The site on this DUF2490 domain-containing protein from Bacteroidota poses a problem of covering a largely nonpolar surface. Its β-strands display leucine, isoleucine, phenylalanine and tyrosine side chains, with a few polar groups among them. A binder has to fit this surface closely enough to exclude water, without burying polar atoms that have no partner.

Target sequence: MKIKVIVVIVISLLSFKNSAQETKSYSDAWFLLLNNYEFSEKWSGGSEIHWRNTHFLSKKQQLILRPFITYSPTESPLAYSIGYSYLRSYPYTENAIPATKPEHNIWEQITLSQAYKELSFSHRFRLEHRFQGNLVMNNNQNYTVDDFSFSNRFRYRLTVRYPIFNNWFINIFDELWINMNENFQYPAYDRNWLYLGIGYEILKNGNIQVAYLHQNIKKSDNLFEVHPTLQFTFQYDFDFRRKEKNQ

The starting design is a 63-residue minibinder with three helices: DDDDDDEEIVEELEEEIEEAYDEIVETGSPFAAFLFALAIAMFLIYTNGDMLKLFRLLLRKSQ

Co-folded model of the target and the binder:
């Protein structure tokens, strides 16, 4: 009996059904290396490297380097993370600035984990503080970074993982991205991601995933971009806990 | 004035977060998890992204 939840879901769906004036489509190919580092029962770290291409494989889109640390209290479904992302964006469209553009991104995160039978659920709440480089043309017709623009962005991701058989699993998520601007006034839709993936536990502590990632991105009031994306992920987890003392 | 109203709303959101957390822990309800997510989003809006305050609230519940 959860009418409030149904209303929130309907409102969210209505937001995605908002009529766009123009939609452009770009096919992307993305690669992710994800490493987790277990230091103790409560402390872990991680790192992500994203190599993102657009026009499928023919143009560079972004490079992302993302280290983070996580605190996981015992007997709690919650985990708390702080991280940093360095992003390098490349000019990939005819309207893009012809030089690479940096972003420095500091973020905080809460993760809620649930299990029901064989299903694993993860709710991820991330708040990003973004410092995006602004490019200006100098007298030599070269572009340089002049200063940085500050903005905040909220992200909510719901992930569902289901073991199929043997070492195969399904991994699906939806993520909503909301611009909070520099002062958290007038929150506005930024984008939505739908990830439909199949994974294989190729190593004891490692897996690969292949997924269709559907990206819907609001570029302006009158322009949306849709990016059908093929994503490959390799995840490997290092366990530095004291397992070697088990007799 | 506006600050006082926000404080009252924030206190109500803190209660909603705590109640949803308790329901999640006790029953594993997916609907409680969605209410938790909504309350967190609203809390961050009304507190101008005060994630530290949210961390303190939730860590206290984990004890």
């Amino acid at each position: 009996m959860k009418i409030k939840v149904i209303v929130v879901i309907v409102i969210s769906l209505l937001s995605f059904k908002n009529s766009a004036q123009e939609t452009k489509s770009y096919s992307d190919a993305w690669f992710l290396l994800l490493n987790n580092y277990e230091f103790s029962e409560k402390w872990s770290g991680g790192s992500e490297i994203h190599w993102r291409n657009t026009h499928f494989l023919s143009k560079k889109q972004q490079l992302i380097l993302r280290p983070f640390i996580t605190y996981s209290p015992t007997e709690s479904p919650l985990a708390y993370s702080i991280g940093y992302s360095y992003l390098r964006s490349y000019p990939y469209t005819e309207n893009a600035i012809p030089a690479t553009k940096p972003e420095h991104n500091i973020w905080e995160q809460i993760t809620l984990s649930q299990a029901y039978k064989e299903l694993s659920f993860s709710h991820r709440f991330r708040l990003e503080h973004r410092f995006q480089g602004n490019l200006v043309m100098n007298n030599n017709q070269n572009y340089t970074v002049d200063d940085f623009s500050f903005s905040n962005r909220f992200r909510y991701r719901l992930t569902v993982r289901y073991p199929i058989f043997n070492n195969w699993f399904i991994n699906i998520f939806d993520e909503l991205w909301i611009n909070m601007n520099e002062n958290f006034q007038y929150p506005a839709y930024d984008r939505n991601w739908l990830y439909l993936g199949i994974g294989y536990e190729i190593l004891k502590n490692g897996n690969i995933q292949v997924a269709y990632l559907h990206q819907n991105i609001k570029k302006s009031d009158n322009l949306f971009e849709v990016h059908p994306t093929l994503q490959f992920t390799f995840q490997y987890d290092f366990d530095f806990r004291r397992k070697e003392k088990n007799q | 004035d506006d600050d006082d109203d926000d404080e009252e709303i924030v206190e109500e959101l803190e209660e909603e977060i705590e109640e949803a957390y308790d329901e999640i822990v006790e029953t594993g309800s997916p609907f409680a998890a969605f209410l938790f997510a909504l309350a967190i989003a609203m809390f961050l809006i009304y507190t101008n992204g005060d994630m530290l305050k949210l961390f303190r609230l939730l860590l206290r519940k984990s004890q």

All structures and outcomes here are computed rather than measured, and each change in binding reflects how a structure prediction model rates that variant's interface.

At the start, binder helix 1 lies against target Pro77, Leu78 and Leu112. Helix 2 crosses target His123, Phe125, Phe154 and Tyr156, and helix 3 covers the region around Tyr80 and Ile110. Mutations are all in the binder. Each variant is built from and compared with the best design so far, called the reference.

## Variant 1: L35R

L35R, in helix 2, is predicted to boost binding greatly. Neither Leu35 nor Arg35 keeps a steady contact with the target, although binder Met51 gains one with target Gln109. Replacing a spare hydrophobic side chain with a charged one may help define which face of the helix binds, but the contacts do little to explain so large a gain. This variant becomes the reference.

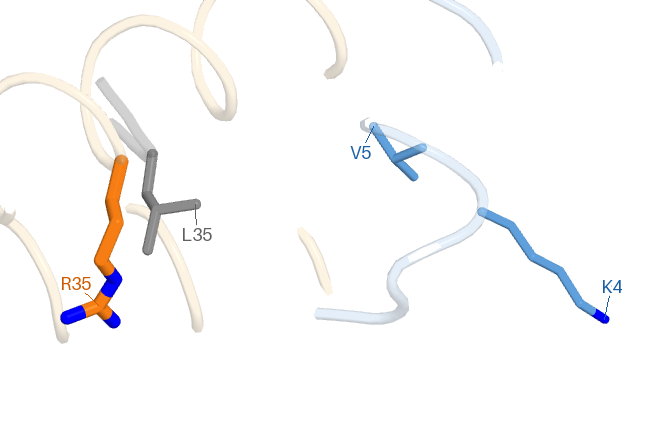
L35R near target Lys4 and Val5, with the old side chain in gray, the new one in orange and target residues in blue. In every panel, a dashed line is a polar contact in that particular model; only those that persist from model to model count as bonds in the text.

## Variant 2: F31E

F31E is predicted to be tolerated, with no clear gain or loss. The position lies early in helix 2, where neither the aromatic ring nor the carboxylate consistently reaches the target. The mutation is not carried forward.

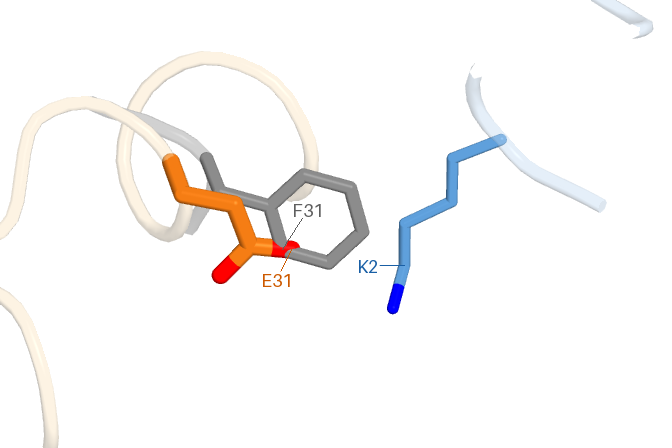
F31E, shown with target Lys2.

## Variant 3: M51L

In helix 3, M51L is expected to hurt badly. Binder Met51 rests against target Glu108, Gln109 and Ile110, whereas the leucine variant cannot be placed on the target with confidence. Both side chains are hydrophobic, so shape is the likely issue: methionine is slender and flexible, while leucine is shorter and forks at its tip. The reference keeps Met51.

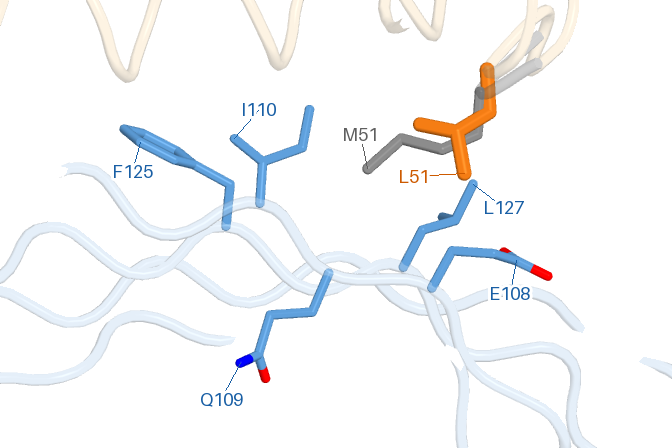
M51L among target Glu108, Gln109, Ile110, Phe125 and Leu127.

## Variant 4: L58W

L58W is predicted to be severely damaging. In helix 3, Leu58 fits against target Leu78, Tyr80 and Ile110, and its backbone hydrogen-bonds to Tyr80. With tryptophan, no reliable binding arrangement emerges. The indole may be too bulky for a space that suits leucine, and Leu58 stays.

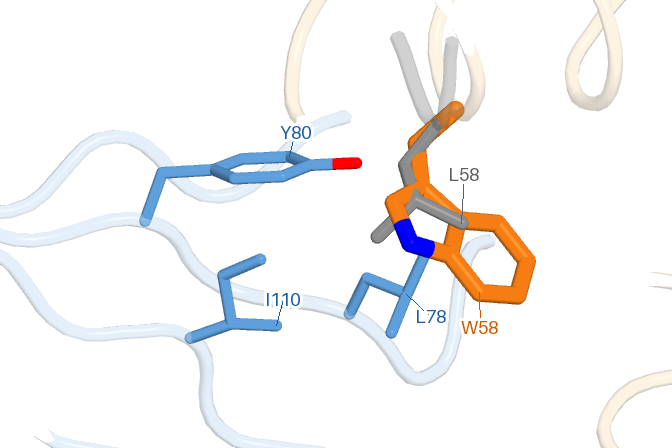
L58W beside target Leu78, Tyr80 and Ile110.

## Variant 5: F36K

F36K, in helix 2, is predicted to diminish binding sharply. Binder Phe36 bridges target Leu78, Leu112 and Phe125, an entirely nonpolar patch, and the placement of the binder becomes uncertain when lysine takes over. Losing the ring and bringing a charge into that patch are both plausible costs. The reference is unchanged.

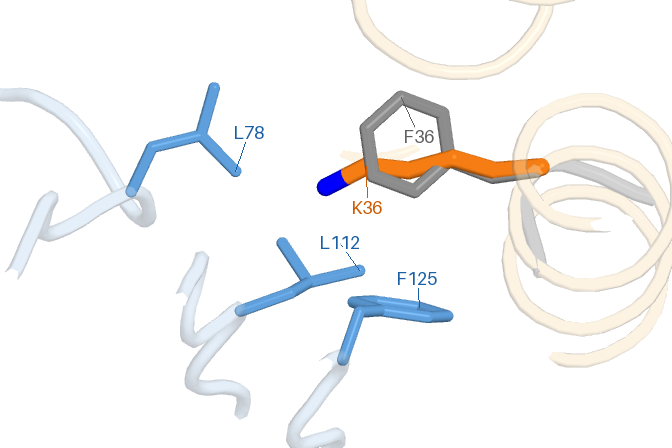
F36K laid onto the earlier design's pose, with target Leu78, Leu112 and Phe125.

## Variant 6: A41I and F55M

Together, A41I and F55M are predicted to be advantageous. In helix 2, Ile41 meets target Phe154 as alanine does, but offers more hydrocarbon surface. In helix 3, Met55 keeps the phenylalanine's contacts with target Tyr80 and Ile110 and gives up Gln109. Elsewhere, binder Val25 loses target Pro77, and binder Met51 loses Gln109.

Fuller packing at 41 or a more adaptable side chain at 55 could account for the gain, but this variant cannot separate them. Both mutations enter the reference.

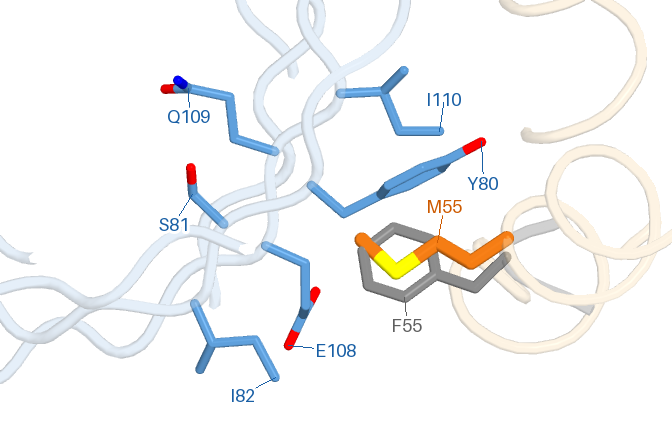
F55M with the surrounding target residues, including Tyr80, Gln109 and Ile110.

## Variant 7: I24H

I24H is expected to hurt considerably. Ile24, in helix 1, leans on target Leu112, while histidine contacts target Gln114 instead. This suggests that a polar ring against glutamine is a poor substitute for aliphatic packing against leucine. Ile24 is retained.

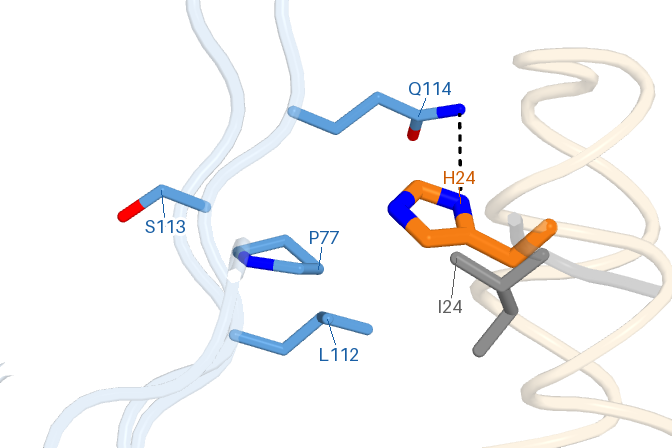
I24H with target Pro77, Leu112, Ser113 and Gln114.

## Variant 8: E16K and I24V

The helix 1 pair E16K and I24V is predicted to leave binding about the same. Position 16 has no persistent target contact with either charge. Val24 only grazes target Leu112 and Gln114, where isoleucine sits against Leu112, and binder Val25 regains target Pro77. A smaller aliphatic residue seems easier to accommodate at 24 than histidine, though the two mutations could offset each other. Neither is kept.

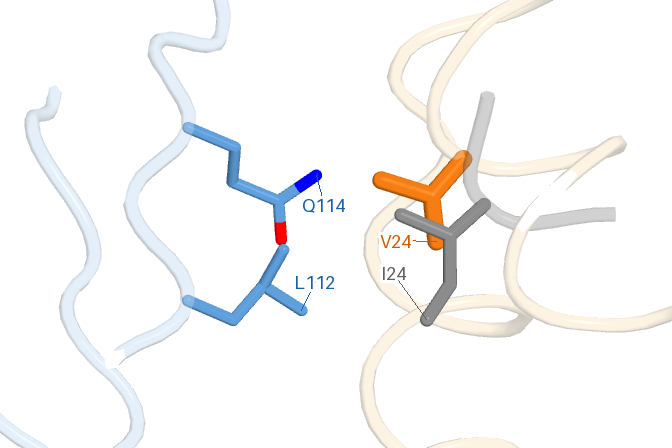
I24V next to target Leu112 and Gln114.

## Variant 9: A37N

A37N, in the middle of helix 2, is predicted to be highly damaging. Both alanine and asparagine contact target Phe125 and Tyr156, so a change of partners does not explain the loss. The larger amide probably crowds the rings or sheds water without finding hydrogen bonds in return. The reference keeps Ala37.

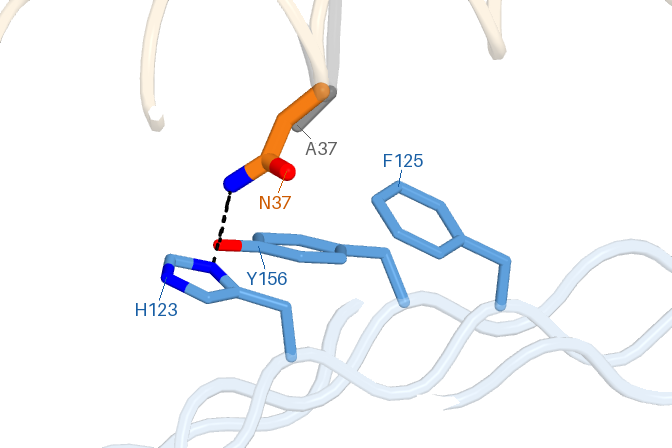
A37N with target His123, Phe125 and Tyr156.

## Variant 10: A33W and M51L

Combining A33W with M51L is predicted to diminish binding greatly. In the reference, Ala33 of helix 2 touches target His123, and Met51 of helix 3 reaches target Glu108, Ile110 and Leu127. The double mutant has no dependable modelled position on the target. Because M51L alone has the same effect in variant 3, this result says little about tryptophan at 33. Both mutations are dropped.

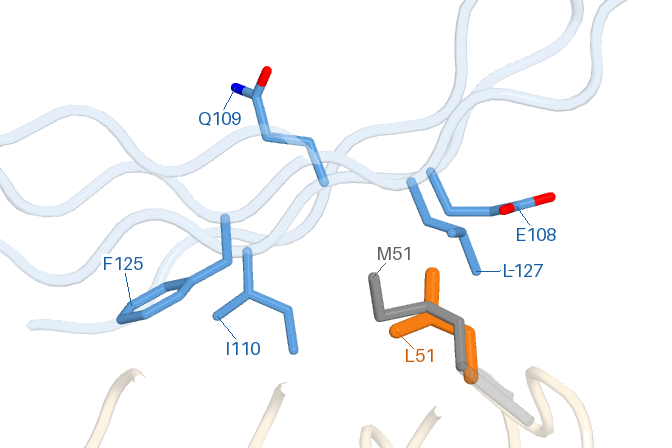
M51L from the double mutant, with target Glu108, Gln109, Ile110, Phe125 and Leu127.

## Variant 11: I41T

I41T is predicted to be tolerated, with binding essentially level. Threonine preserves the contact between binder position 41 and target Phe154. Like isoleucine it branches at the β-carbon, which may supply enough packing despite its hydroxyl. A large hydrophobic residue therefore seems dispensable here, but with no gain the reference keeps Ile41.

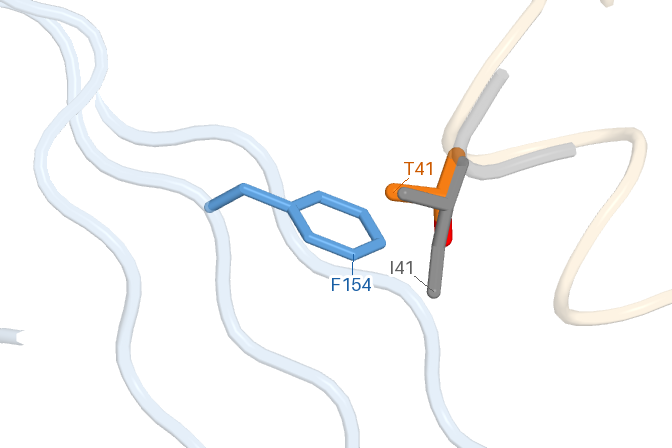
I41T beside target Phe154.

## Variant 12: L58I

L58I is expected to hurt. Isoleucine keeps target Leu78 and Tyr80, with a backbone hydrogen bond to the latter, but loses the leucine's contact with Ile110. Binder Phe34 gains a contact with target His123, and the backbone of binder Leu59 hydrogen-bonds to Tyr80, yet these additions do not make up the difference. Moving the branch closer to the backbone apparently spoils the reach toward Ile110. Leu58 remains.

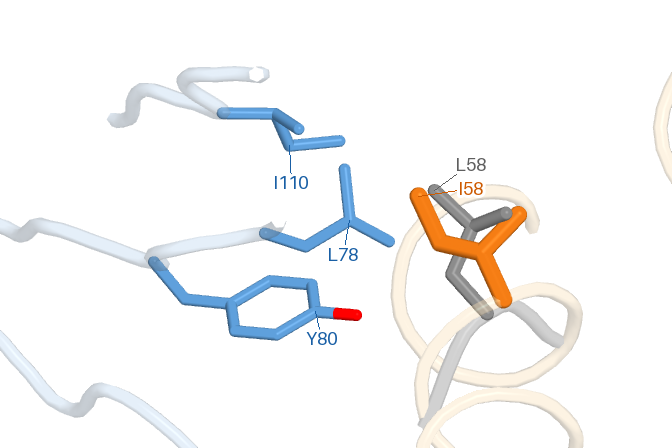
L58I with target Leu78, Tyr80 and Ile110.

## Variant 13: G28Q

G28Q, in the loop between helices 1 and 2, is predicted to be very damaging. The backbone of Gly28 hydrogen-bonds to target Gln114, and with glutamine the model finds no convincing complex. Glycine allows backbone angles and close approaches that other residues resist, and this turn may depend on either. The mutation is set aside.

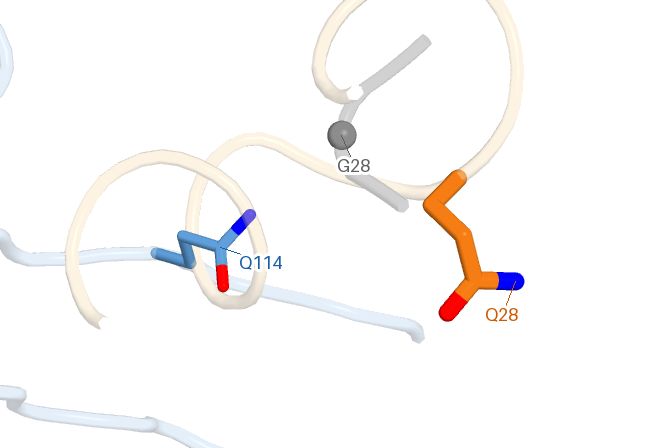
G28Q laid onto the earlier design's pose, near target Gln114.

## Variant 14: G28V

G28V is predicted to diminish binding steeply. Where Gly28 holds the binder loop against target Gln114, valine leaves the docking uncertain. With a polar and a nonpolar replacement faring alike, the likely problem is having a side chain here at all. Gly28 stays in the reference.

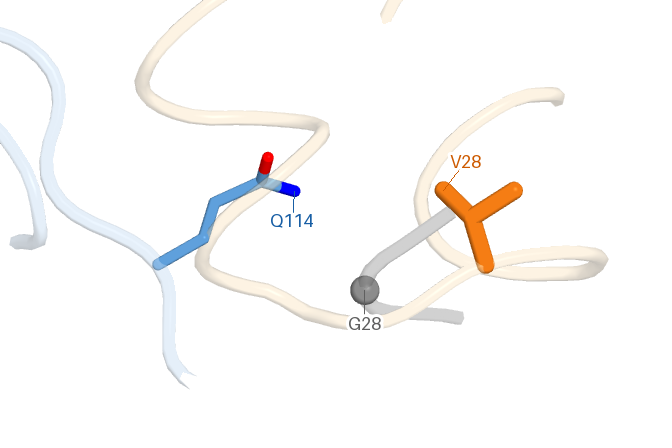
G28V superimposed on the earlier design's pose, with target Gln114.

## Variant 15: L13V and E16D

L13V with E16D is expected to make little difference. Both mutations shorten a helix 1 side chain while preserving its character, and neither position engages the target steadily before or after. The reference stands.

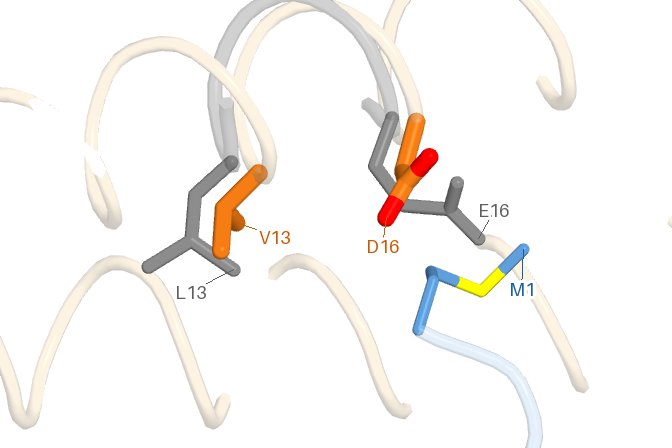
L13V and E16D, shown with target Met1.

## Variant 16: N48L and L58Q

The pairing of N48L and L58Q is expected to hurt severely. Binder Asn48, in the loop before helix 3, only brushes target Asn183 and Phe184, while binder Leu58 nestles against target Leu78, Tyr80 and Ile110. The variant yields no trustworthy bound structure. A polar amide at 58 is the likelier cause, given that position's sensitivity to other replacements, but N48L may contribute. Neither is adopted.

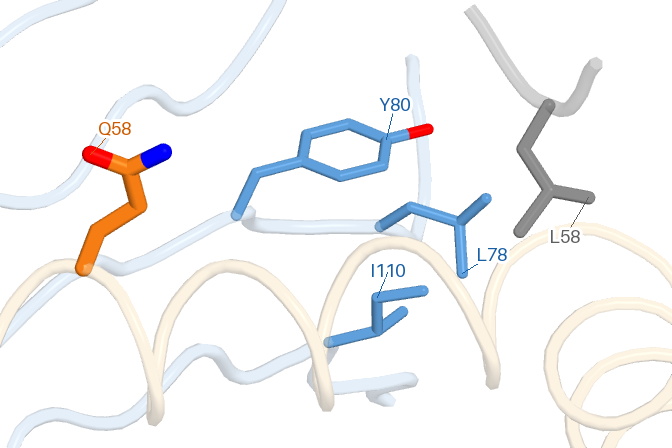
L58Q laid onto the earlier design's pose, with target Leu78, Tyr80 and Ile110.

## Variant 17: F31E

F31E, now in a reference carrying A41I and F55M, is predicted to be advantageous. Neither Phe31 nor Glu31 holds a steady target contact, so direct interactions do not explain the gain. Glutamate may suit an exposed position near the start of a helix, where negative charge complements the helix dipole. The same mutation is neutral in variant 2, so any such benefit appears to depend on the rest of the sequence. This variant becomes the reference.

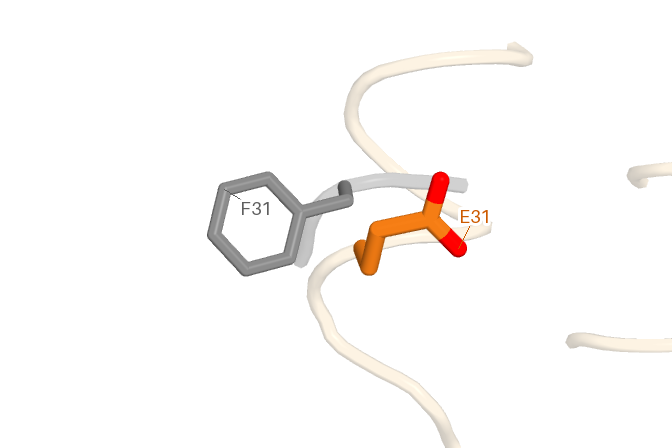
F31E, with no target residue close enough to be drawn.

## The resulting design

The best design overall is variant 17, which carries F31E, L35R, A41I and F55M. It is predicted to bind far better than the starting design, and its interface is modelled with confidence.

Final sequence: DDDDDDEEIVEELEEEIEEAYDEIVETGSPEAAFRFALAIIMFLIYTNGDMLKLMRLLLRKSQ

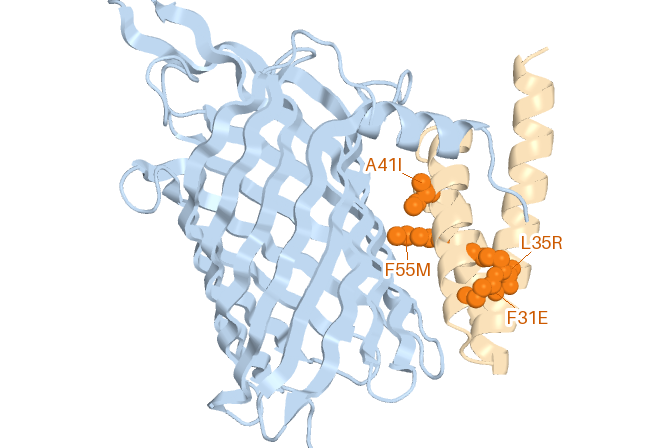
The whole final complex, with the target in pale blue, the binder in pale orange and the side chains that differ from the start as orange spheres.

## What this target wants from a binder

The predictions favor a nonpolar face with closely matched side-chain shapes. On helix 3, that means flexible methionine at 51 against target Glu108, Ile110 and Leu127, and leucine at 58 against Leu78, Tyr80 and Ile110. On helix 2, it means phenylalanine at 36 over target Leu78 and Leu112, and a small alanine at 37 against Phe125 and Tyr156. An aliphatic residue at binder position 24 covers target Leu112, and glycine at 28 presents its backbone to target Gln114.

Binder position 41 is more permissive, accepting isoleucine or threonine against target Phe154. The gain from Ile41 and Met55 can be assigned only to the pair. Away from the contact face, the predictions favor arginine at 35 and, in the final background, glutamate at 31 over the original hydrophobic residues.

They argue against lysine at 36, asparagine at 37, histidine at 24 and a side chain at 28. They also caution against treating hydrophobic residues as interchangeable, since extra bulk at 58 or altered branching at 51 or 58 is expected to weaken binding.